A binder at this site on a cystatin from the Cyprinoidei, the carps and their relatives, faces a problem of mixed chemistry. Strands and loops present aliphatic and aromatic side chains next to charged groups and exposed backbone, so a partner has to cover nonpolar surface without leaving polar atoms buried and unpaired. The binder here is a 121-residue nanobody. All structures and outcomes are computed predictions, and experiments might show different effects on binding.

Target sequence: MNTEMLKCGEWTPEEPITPEEEDICLKMKSDIEKKAGVTFKAYIPLSFRTQLVSGTNHLVKVYVGVGVCVHAMIYEALPCSGRKMTVTGVQHPKIACEPLIPFGH

Starting nanobody: QWQLVESGGGLVQAGGSLRLSCTASGFTASIYDNAWYRQTAGNEREWVAFILSSGSTYYAKSVKGRFTISRDNAKNTVYLQMNSLKPEDTAVYYCATIVALGGPTDPETYWGQGTPVTVSS

The predicted pose of the binder on its target:
């Protein structure tokens, strides 16, 4: 397996959820639900990828039901912009084992 | 009646190992998604591990590489093998089964009673 460090603008490999990324997923739950058009009764952040831009894009995988995930794109602005977070995209439903693939094309 | 019964908790020294068991009755656990959570006093339950009906496993970063979730379908039992235990792993451990009674987007969670684990330094 190739473990190259990714440059600015590249996506990190998919990593297990961390406390910091979990907190982001939890804070953005209602915004993710709004874009998905559904309220999630199960909501368990599983994994993430990040991309350094002017700010940070967080691509997150959240378990929301039996065999079902949501993939969400969350933009976090730079600290000088108050680190405002915005859900910029949602893919739902996803099969729970599907890899995180950046979207927005 | 659907039940989940955890066992295997106890007192162990740091660096030690424990294996927790969660036996399901009244239903077949392997057709649903199964999880372990843990809870320390004054805190919310923290997700630890998943084993999905597909067999795929996921772990919280704090336990990945040390804990292994598995199941024995013949015994209708889900396991959590906990190695290289740390005092920070001290908690009540709960198993959970997540079912899709109203469909995959309307899941319901069934909880066990919990099994306490204490890791001494």
């Amino acid at each position: 397996m190739n473990t190259e460090m990714l440059k600015c603008g590249e996506w990190t490999p998919e990593e297990p959820i961390t406390p910091e990324e979990e907190d982001i997923c939890l804070k953005m739950k209602s915004d993710i639900e709004k874009k998905a058009g559904v309220t999630f009764k199960a909501y368990i952040p599983l994994s993430f990828r990040t991309q350094l831009v002017s700010g940070t894009n967080h691509l997150v995988k959240v378990y929301v039901g039996v065999g079902v995930c949501v993939h969400a794109m969350i933009y976090e602005a730079l600290p000088c912009s108050g680190r405002k977070m915005t859900v910029t995209g949602v893919q739902h439903p996803k099969i729970a084992c599907e890899p995180l693939i950046p979207f927005g094309h | 009646q659907w039940q989940l019964v955890e066992s295997g908790g106890g007192l162990v020294q740091a660096g030690g190992s424990l294996r927790l068991s969660c036996t399901a009755s009244g239903f077949t656990a392997s057709i649903y998604d199964n999880a372990w959570y843990r809870q320390t006093a004054g805190n919310e339950r923290e997700w630890v591990a998943f084993i999905l009906s597909s067999g795929s496993t996921y772990y919280a970063k704090s336990v990945k590489g040390r804990f292994t979730i598995s199941r024995d379908n013949a015994k209708n039992t889900v396991y959590l093998q906990m190695n290289s235990l740390k005092p920070e792993d001290t908690a009540v451990y709960y198993c959970a089964t997540i079912v899709a009674l109203g469909g995959p987007t309307d899941p319901e969670t069934y909880w066990g009673q919990g099994t306490p684990v204490t890791v001494s330094s």

Residues are numbered sequentially along each chain, without an antibody numbering scheme. Target residues are labelled as such, and all others belong to the nanobody.

In the starting model, D33 of CDR1, F50 and L52 of CDR2, and I98 of CDR3 gather around target Y63. Framework W47 lies against target I17, I44 and L46, while framework K61 and K64 meet the target loop spanning P16 to T18. Further along CDR3, the nanobody reaches target K41, A42, G65, V66 and V68. Each round alters the working design, meaning the best one so far, and is compared with it.

Round 1 combines I31->N in CDR1 with F50->I in CDR2. I31 has no lasting contact with the target, whereas F50 rests against target I44, L46 and Y63. The variant ranks far higher and becomes the working design. N31 also stays clear of the target, and I50 keeps only the contact with target Y63. A smaller hydrophobic side chain may let its neighbors settle better against the strands, but the gain cannot be assigned to either change alone.

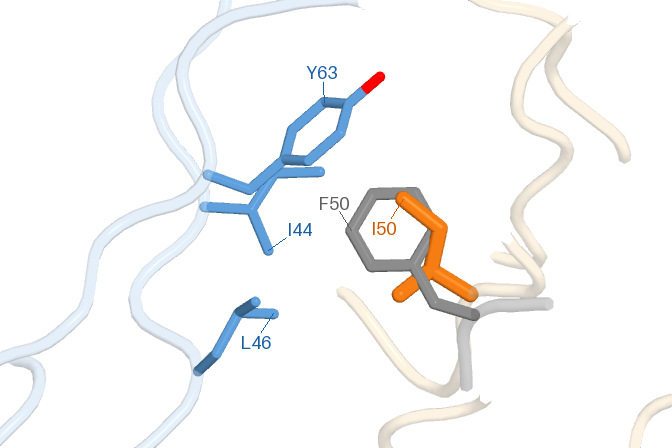
F50->I beside target I44, L46 and Y63, with the old side chain in gray, the new one in orange and target residues in blue. The close-ups each come from a single predicted structure, whose polar contacts are dashed; a bond that most other predictions lack is treated as absent in the text.

Round 2 tests I98->L, at a CDR3 position that touches target Y63. This design ranks lower, so I98 stays. Leucine still meets the tyrosine, but D106 no longer packs against target K41. Moving the side-chain branch one carbon outward may shift the base of CDR3 and, with it, the rest of the loop.

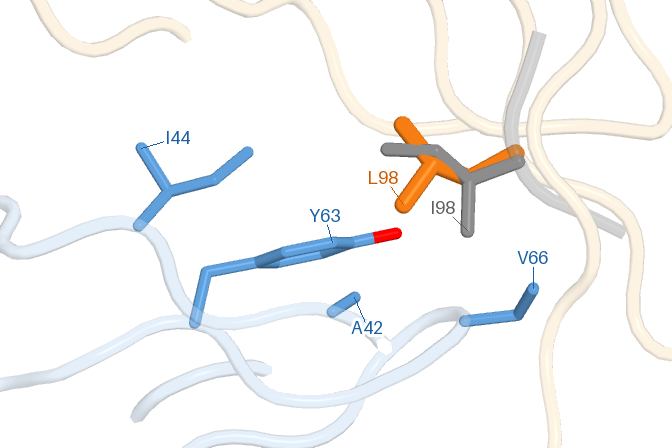
I98->L with target A42, I44, Y63 and V66.

In round 3, G103->S alters a CDR3 residue that makes no persistent target contact. The result ranks higher, and the change is carried forward. Serine makes no such contact either, although L52 now reaches target C97. Because serine allows fewer backbone conformations than glycine, the benefit may come indirectly from a better-organized loop.

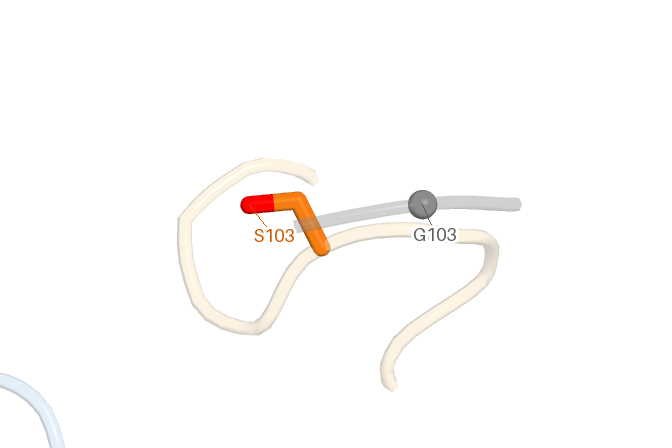
G103->S, with no target residue near enough to be drawn.

Round 4 makes the change Y58->F in CDR2, where the tyrosine now lies against target L46 and C97. Phenylalanine ranks higher and joins the working design. Its ring stays on target L46, while both it and L52 lose contact with target C97. The contacts do not readily explain the gain, though removing the hydroxyl may spare the cost of partly burying a polar group.

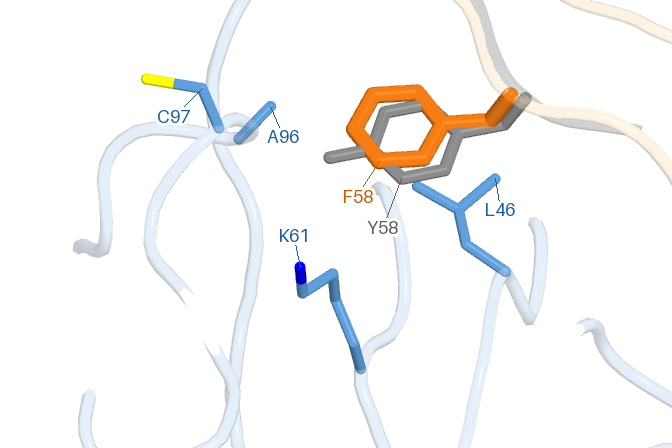
Y58->F among target L46, K61, A96 and C97.

Round 5 pairs S56->E in CDR2 with I98->F. The serine only grazes target C97, and the isoleucine contacts target Y63. Together the changes rank lower and are discarded. E56 brushes target A96 and C97, and F98 spans target I44 and Y63. Elsewhere, T105 gains target V68 and P107 loses target K41. The larger ring may displace CDR3, although the added charge could also be responsible.

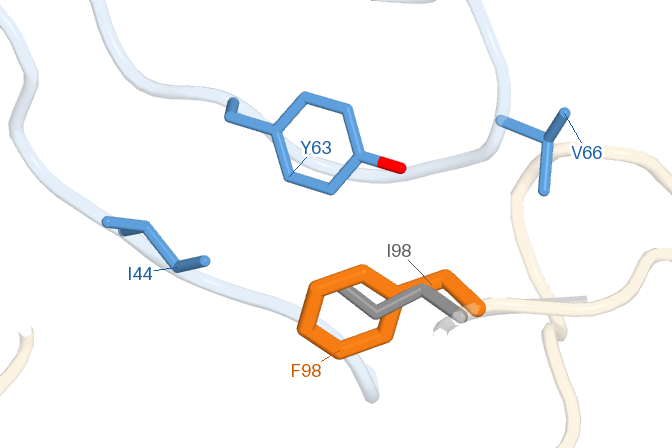
I98->F with target I44, Y63 and V66.

Round 6 introduces D33->M and F58->D. D33 hydrogen bonds to target Y63 and the backbone of target G67, and lies against target Y63 and V66; F58 covers target L46. The pair ranks far lower and is dropped. No reliable bound arrangement emerges, so new contacts cannot be assigned. Removing the hydrogen-bonding carboxylate at one position and placing a charge beside leucine at the other are both plausible causes.

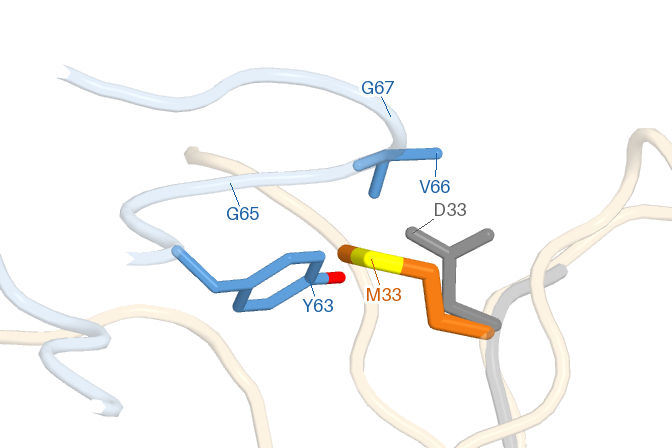
D33->M laid onto the earlier design's pose, with target Y63, G65, V66 and G67.

In round 7, D106->Y replaces the CDR3 aspartate that lies against target K41 and forms a salt bridge with it. Tyrosine ranks far lower, and D106 is retained. The nanobody's placement on the target becomes uncertain. A neutral ring cannot reproduce the charge pair, and its bulk may also fit poorly in this part of the loop.

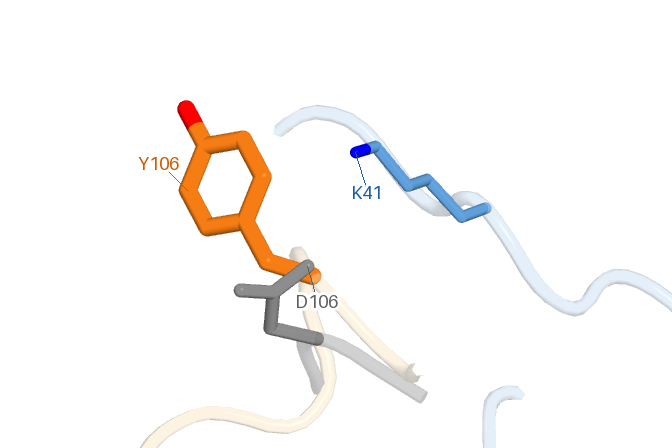
D106->Y next to target K41.

Round 8 makes two CDR3 changes, T105->Y and P107->L. T105 only skims target T39, V64, V68 and H92, while P107 sits against target K41, A42 and G65. The variant ranks about level with the working design and is not adopted. Y105 packs against target V38, F40, V64 and V68 and hydrogen bonds to target H92, and L107 keeps the proline's partners. L52 gains target A96 and C97, and F58 gains target C97, but D106 loses its packing against target K41. The broader interface brings no net benefit, perhaps because that loss or a looser backbone offsets it.

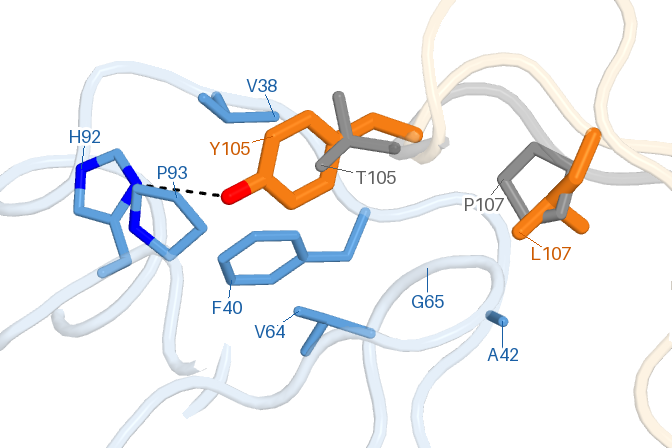
T105->Y and P107->L with target V38, F40, A42, V64, G65 and H92.

Round 9 applies L52->G to the CDR2 leucine that contacts target Y63. The design ranks far lower and is set aside. The model gives no dependable binding geometry. Glycine probably leaves part of the tyrosine uncovered, and it may make CDR2 more flexible as well.

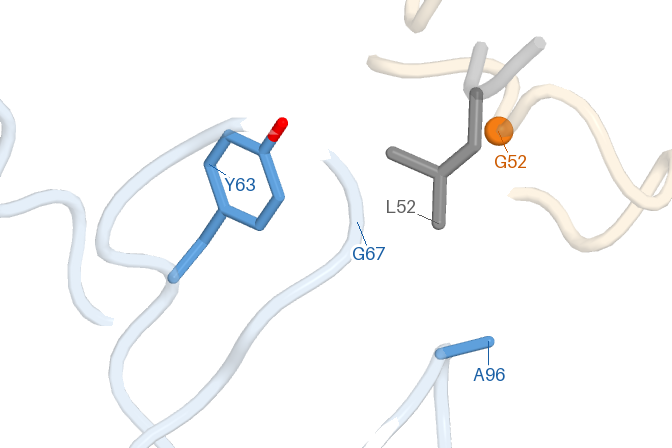
L52->G with target Y63, G67 and A96.

Round 10 joins S56->Y with P107->R. S56 is in marginal contact with target C97, and P107 meets target K41, A42 and G65. This combination ranks lower, and neither change is kept. Y56 rests on target C97, while R107 holds target A42 and G65 but trades target K41 for V66. A backbone hydrogen bond that P104 makes to target V66 in the working design disappears, and D33 bonds to that residue's backbone instead. Repulsion between the arginine and target K41 could move the loop, but the tyrosine's share is unresolved.

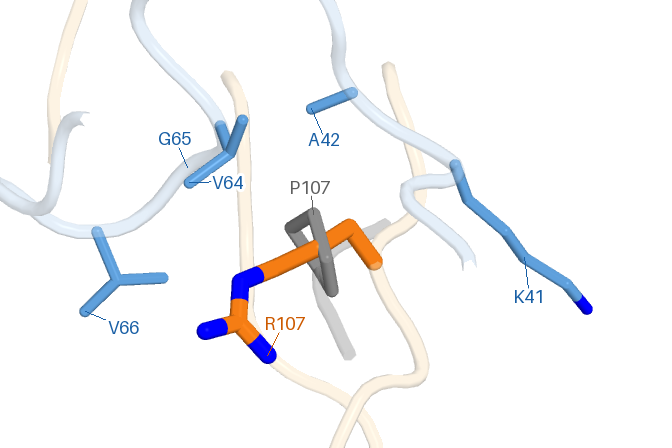
P107->R with target K41, A42, V64, G65 and V66.

Round 11 tests D33->W alone, at the aspartate that hydrogen bonds to target Y63 and the backbone of target G67. Tryptophan ranks far lower and is rejected. The complex is too uncertain for its contacts to be read. A large indole probably neither fits the space beside the target loop nor replaces the carboxylate's bonds.

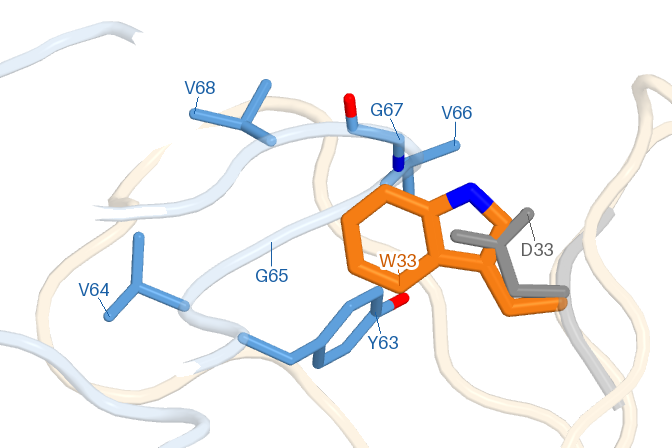
D33->W laid onto the earlier design's pose, with target residues Y63 through V68.

Round 12 combines I50->F, which restores the starting residue, with V99->E in CDR3. I50 contacts target Y63, and V99 only brushes target V66. The result ranks far lower, leaving the working design unchanged. No trustworthy pose is obtained. A preference for isoleucine at position 50 would agree with round 1, but neither round isolates it, and glutamate near a nonpolar target residue could carry its own cost.

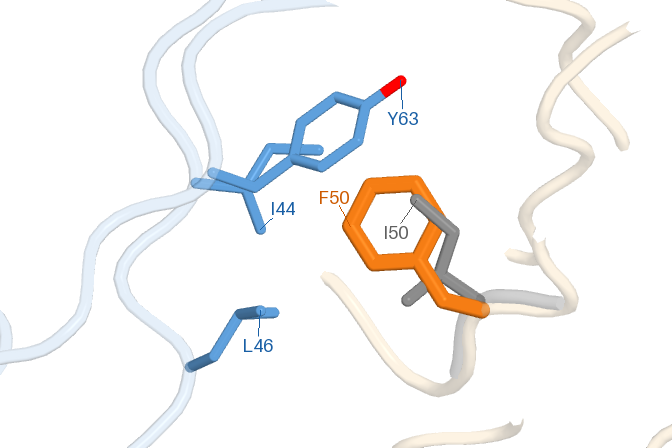
I50->F laid onto the earlier design's pose, with target I44, L46 and Y63.

In round 13, I98->E replaces the isoleucine lying against target Y63. Glutamate ranks far lower and is not retained. It still touches the tyrosine, and F58 gains target C97, so lost contacts do not account for the drop. The likely cost is stripping water from a carboxylate in largely nonpolar surroundings.

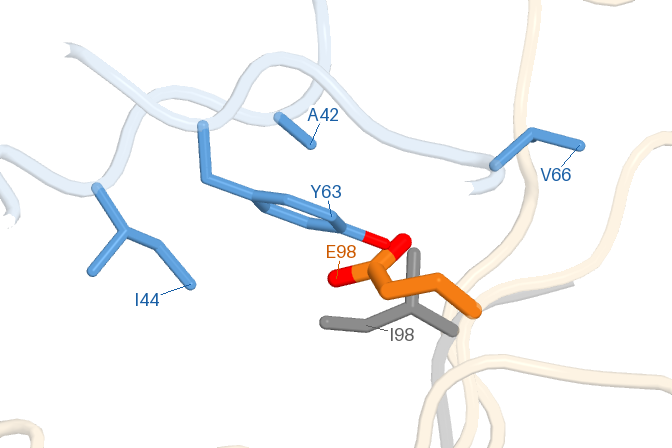
I98->E with target A42, I44, Y63 and V66.

Round 14 brings A100->R to CDR3, where alanine touches target V66. This variant ranks far lower, and alanine stays. Arginine keeps that contact, but the backbone of target V66 loses its hydrogen bond with P104 and gains one with D33. A similar exchange occurs in round 10, though it need not be the cause; a long, charged side chain may simply suit the valine less well than a methyl group does.

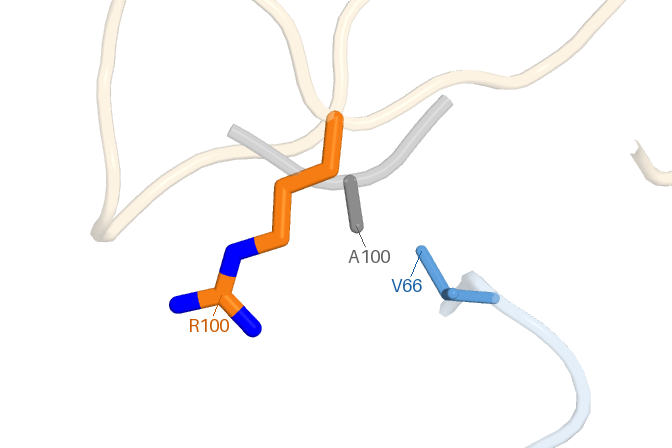
A100->R beside target V66.

Round 15 tests D33->N, exchanging the carboxylate bonded to target Y63 and the backbone of target G67 for an amide of similar size. The amide ranks far lower and is discarded. Its binding arrangement cannot be modelled reliably. Bulk alone therefore seems unable to explain the results at position 33. Methionine, tryptophan and asparagine all lack aspartate's negative charge and paired acceptor oxygens, which are probably what this site favors.

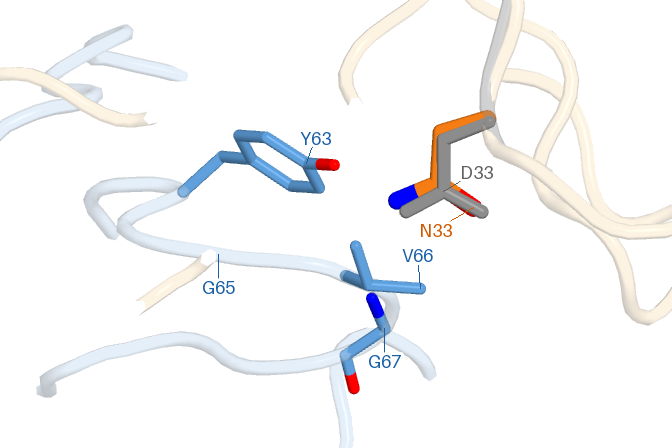
D33->N laid onto the earlier design's pose, with target Y63, G65, V66 and G67.

In round 16, F58->I alters the residue resting on target L46. With isoleucine the design ranks far lower, so F58 remains. No well-defined complex is predicted. Hydrophobicity alone appears insufficient here, since a short, branched side chain may lack the reach and flat face shared by phenylalanine and tyrosine.

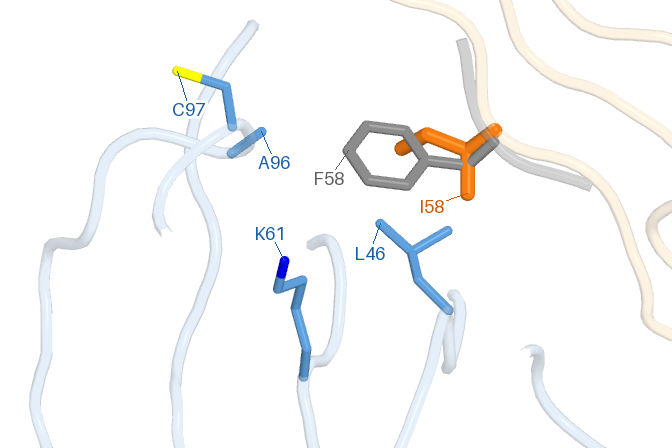
F58->I laid onto the earlier design's pose, with target L46, K61, A96 and C97.

Round 17 makes the change P104->L in CDR3. The proline lies against target V68 and shares a backbone hydrogen bond with target V66. The two designs rank about equally, and proline is kept. L104 only grazes target V66, D33 gains a bond to that residue's backbone, and P107 loses target K41. The proline's contacts seem dispensable or readily compensated, which argues against the lost backbone bond as the sole explanation for rounds 10 and 14.

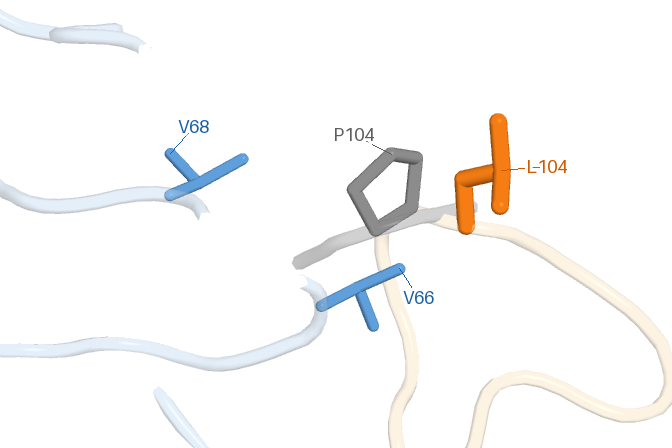
P104->L with target V66 and V68.

Round 18 applies L52->D to the leucine beside target Y63. Aspartate ranks far lower and is dropped. The model cannot place this variant with confidence. Taken with the glycine result, this suggests that position 52 needs a substantial nonpolar side chain against the tyrosine.

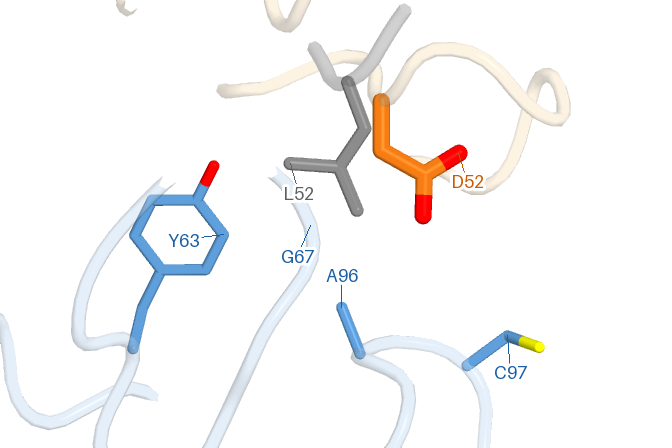
L52->D with target Y63, G67, A96 and C97.

Round 19 repeats I98->L at the contact with target Y63, now in a working design that carries S103 and F58. Here it ranks far lower, and isoleucine is retained. Leucine again touches the tyrosine, while P107 loses target K41. Both leucine variants and the phenylalanine variant lose some CDR3 packing against that lysine, suggesting that isoleucine's shape helps position the loop. That loss cannot be the whole reason, because round 17 tolerates it.

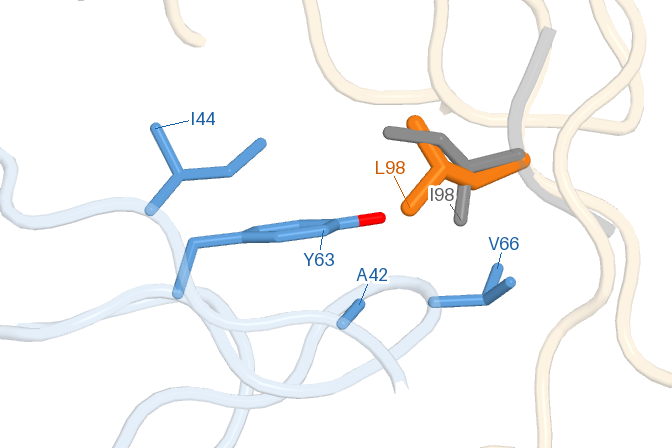
I98->L alongside target A42, I44, Y63 and V66.

The best design overall is the one formed in round 4. It carries I31->N, F50->I, Y58->F and G103->S, ranks far higher than the starting nanobody, and has a confidently predicted interface.

Final nanobody: QWQLVESGGGLVQAGGSLRLSCTASGFTASNYDNAWYRQTAGNEREWVAIILSSGSTFYAKSVKGRFTISRDNAKNTVYLQMNSLKPEDTAVYYCATIVALGSPTDPETYWGQGTPVTVSS

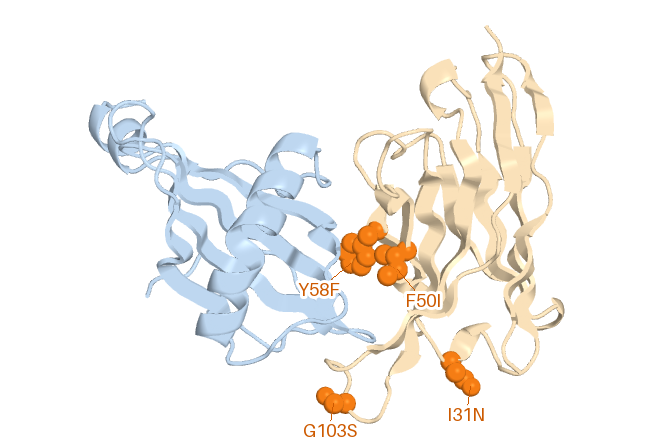
The whole final complex, with the target in pale blue, the nanobody in pale orange and the side chains that differ from the start as orange spheres.

The predictions favor a binder that surrounds target Y63 with aliphatic side chains and a precisely placed carboxylate. That means leucine at 52, isoleucine at 98, and aspartate at 33 to bond with the tyrosine and the backbone of target G67. Isoleucine at 50 fits this pattern, although it is never tested alone. On the flanks, the models prefer phenylalanine at 58 against target L46, a small alanine at 100 against target V66, and aspartate at 106 paired with target K41. Serine is favored over glycine at 103 without steady target contact. Framework W47, K61 and K64 complete the modelled interface, but their importance is untested.

The predictions disfavor charge at 52, 98 or 100, removal of the side chain at 52, loss of the ring at 58 or the acid at 106, and even conservative replacements at 33 and 98. There appears to be more latitude at 104, and at 105 and 107 when tyrosine and leucine enter together. Across this site, predicted binding follows the shape and chemistry of a few well-placed side chains more closely than the extent of contact.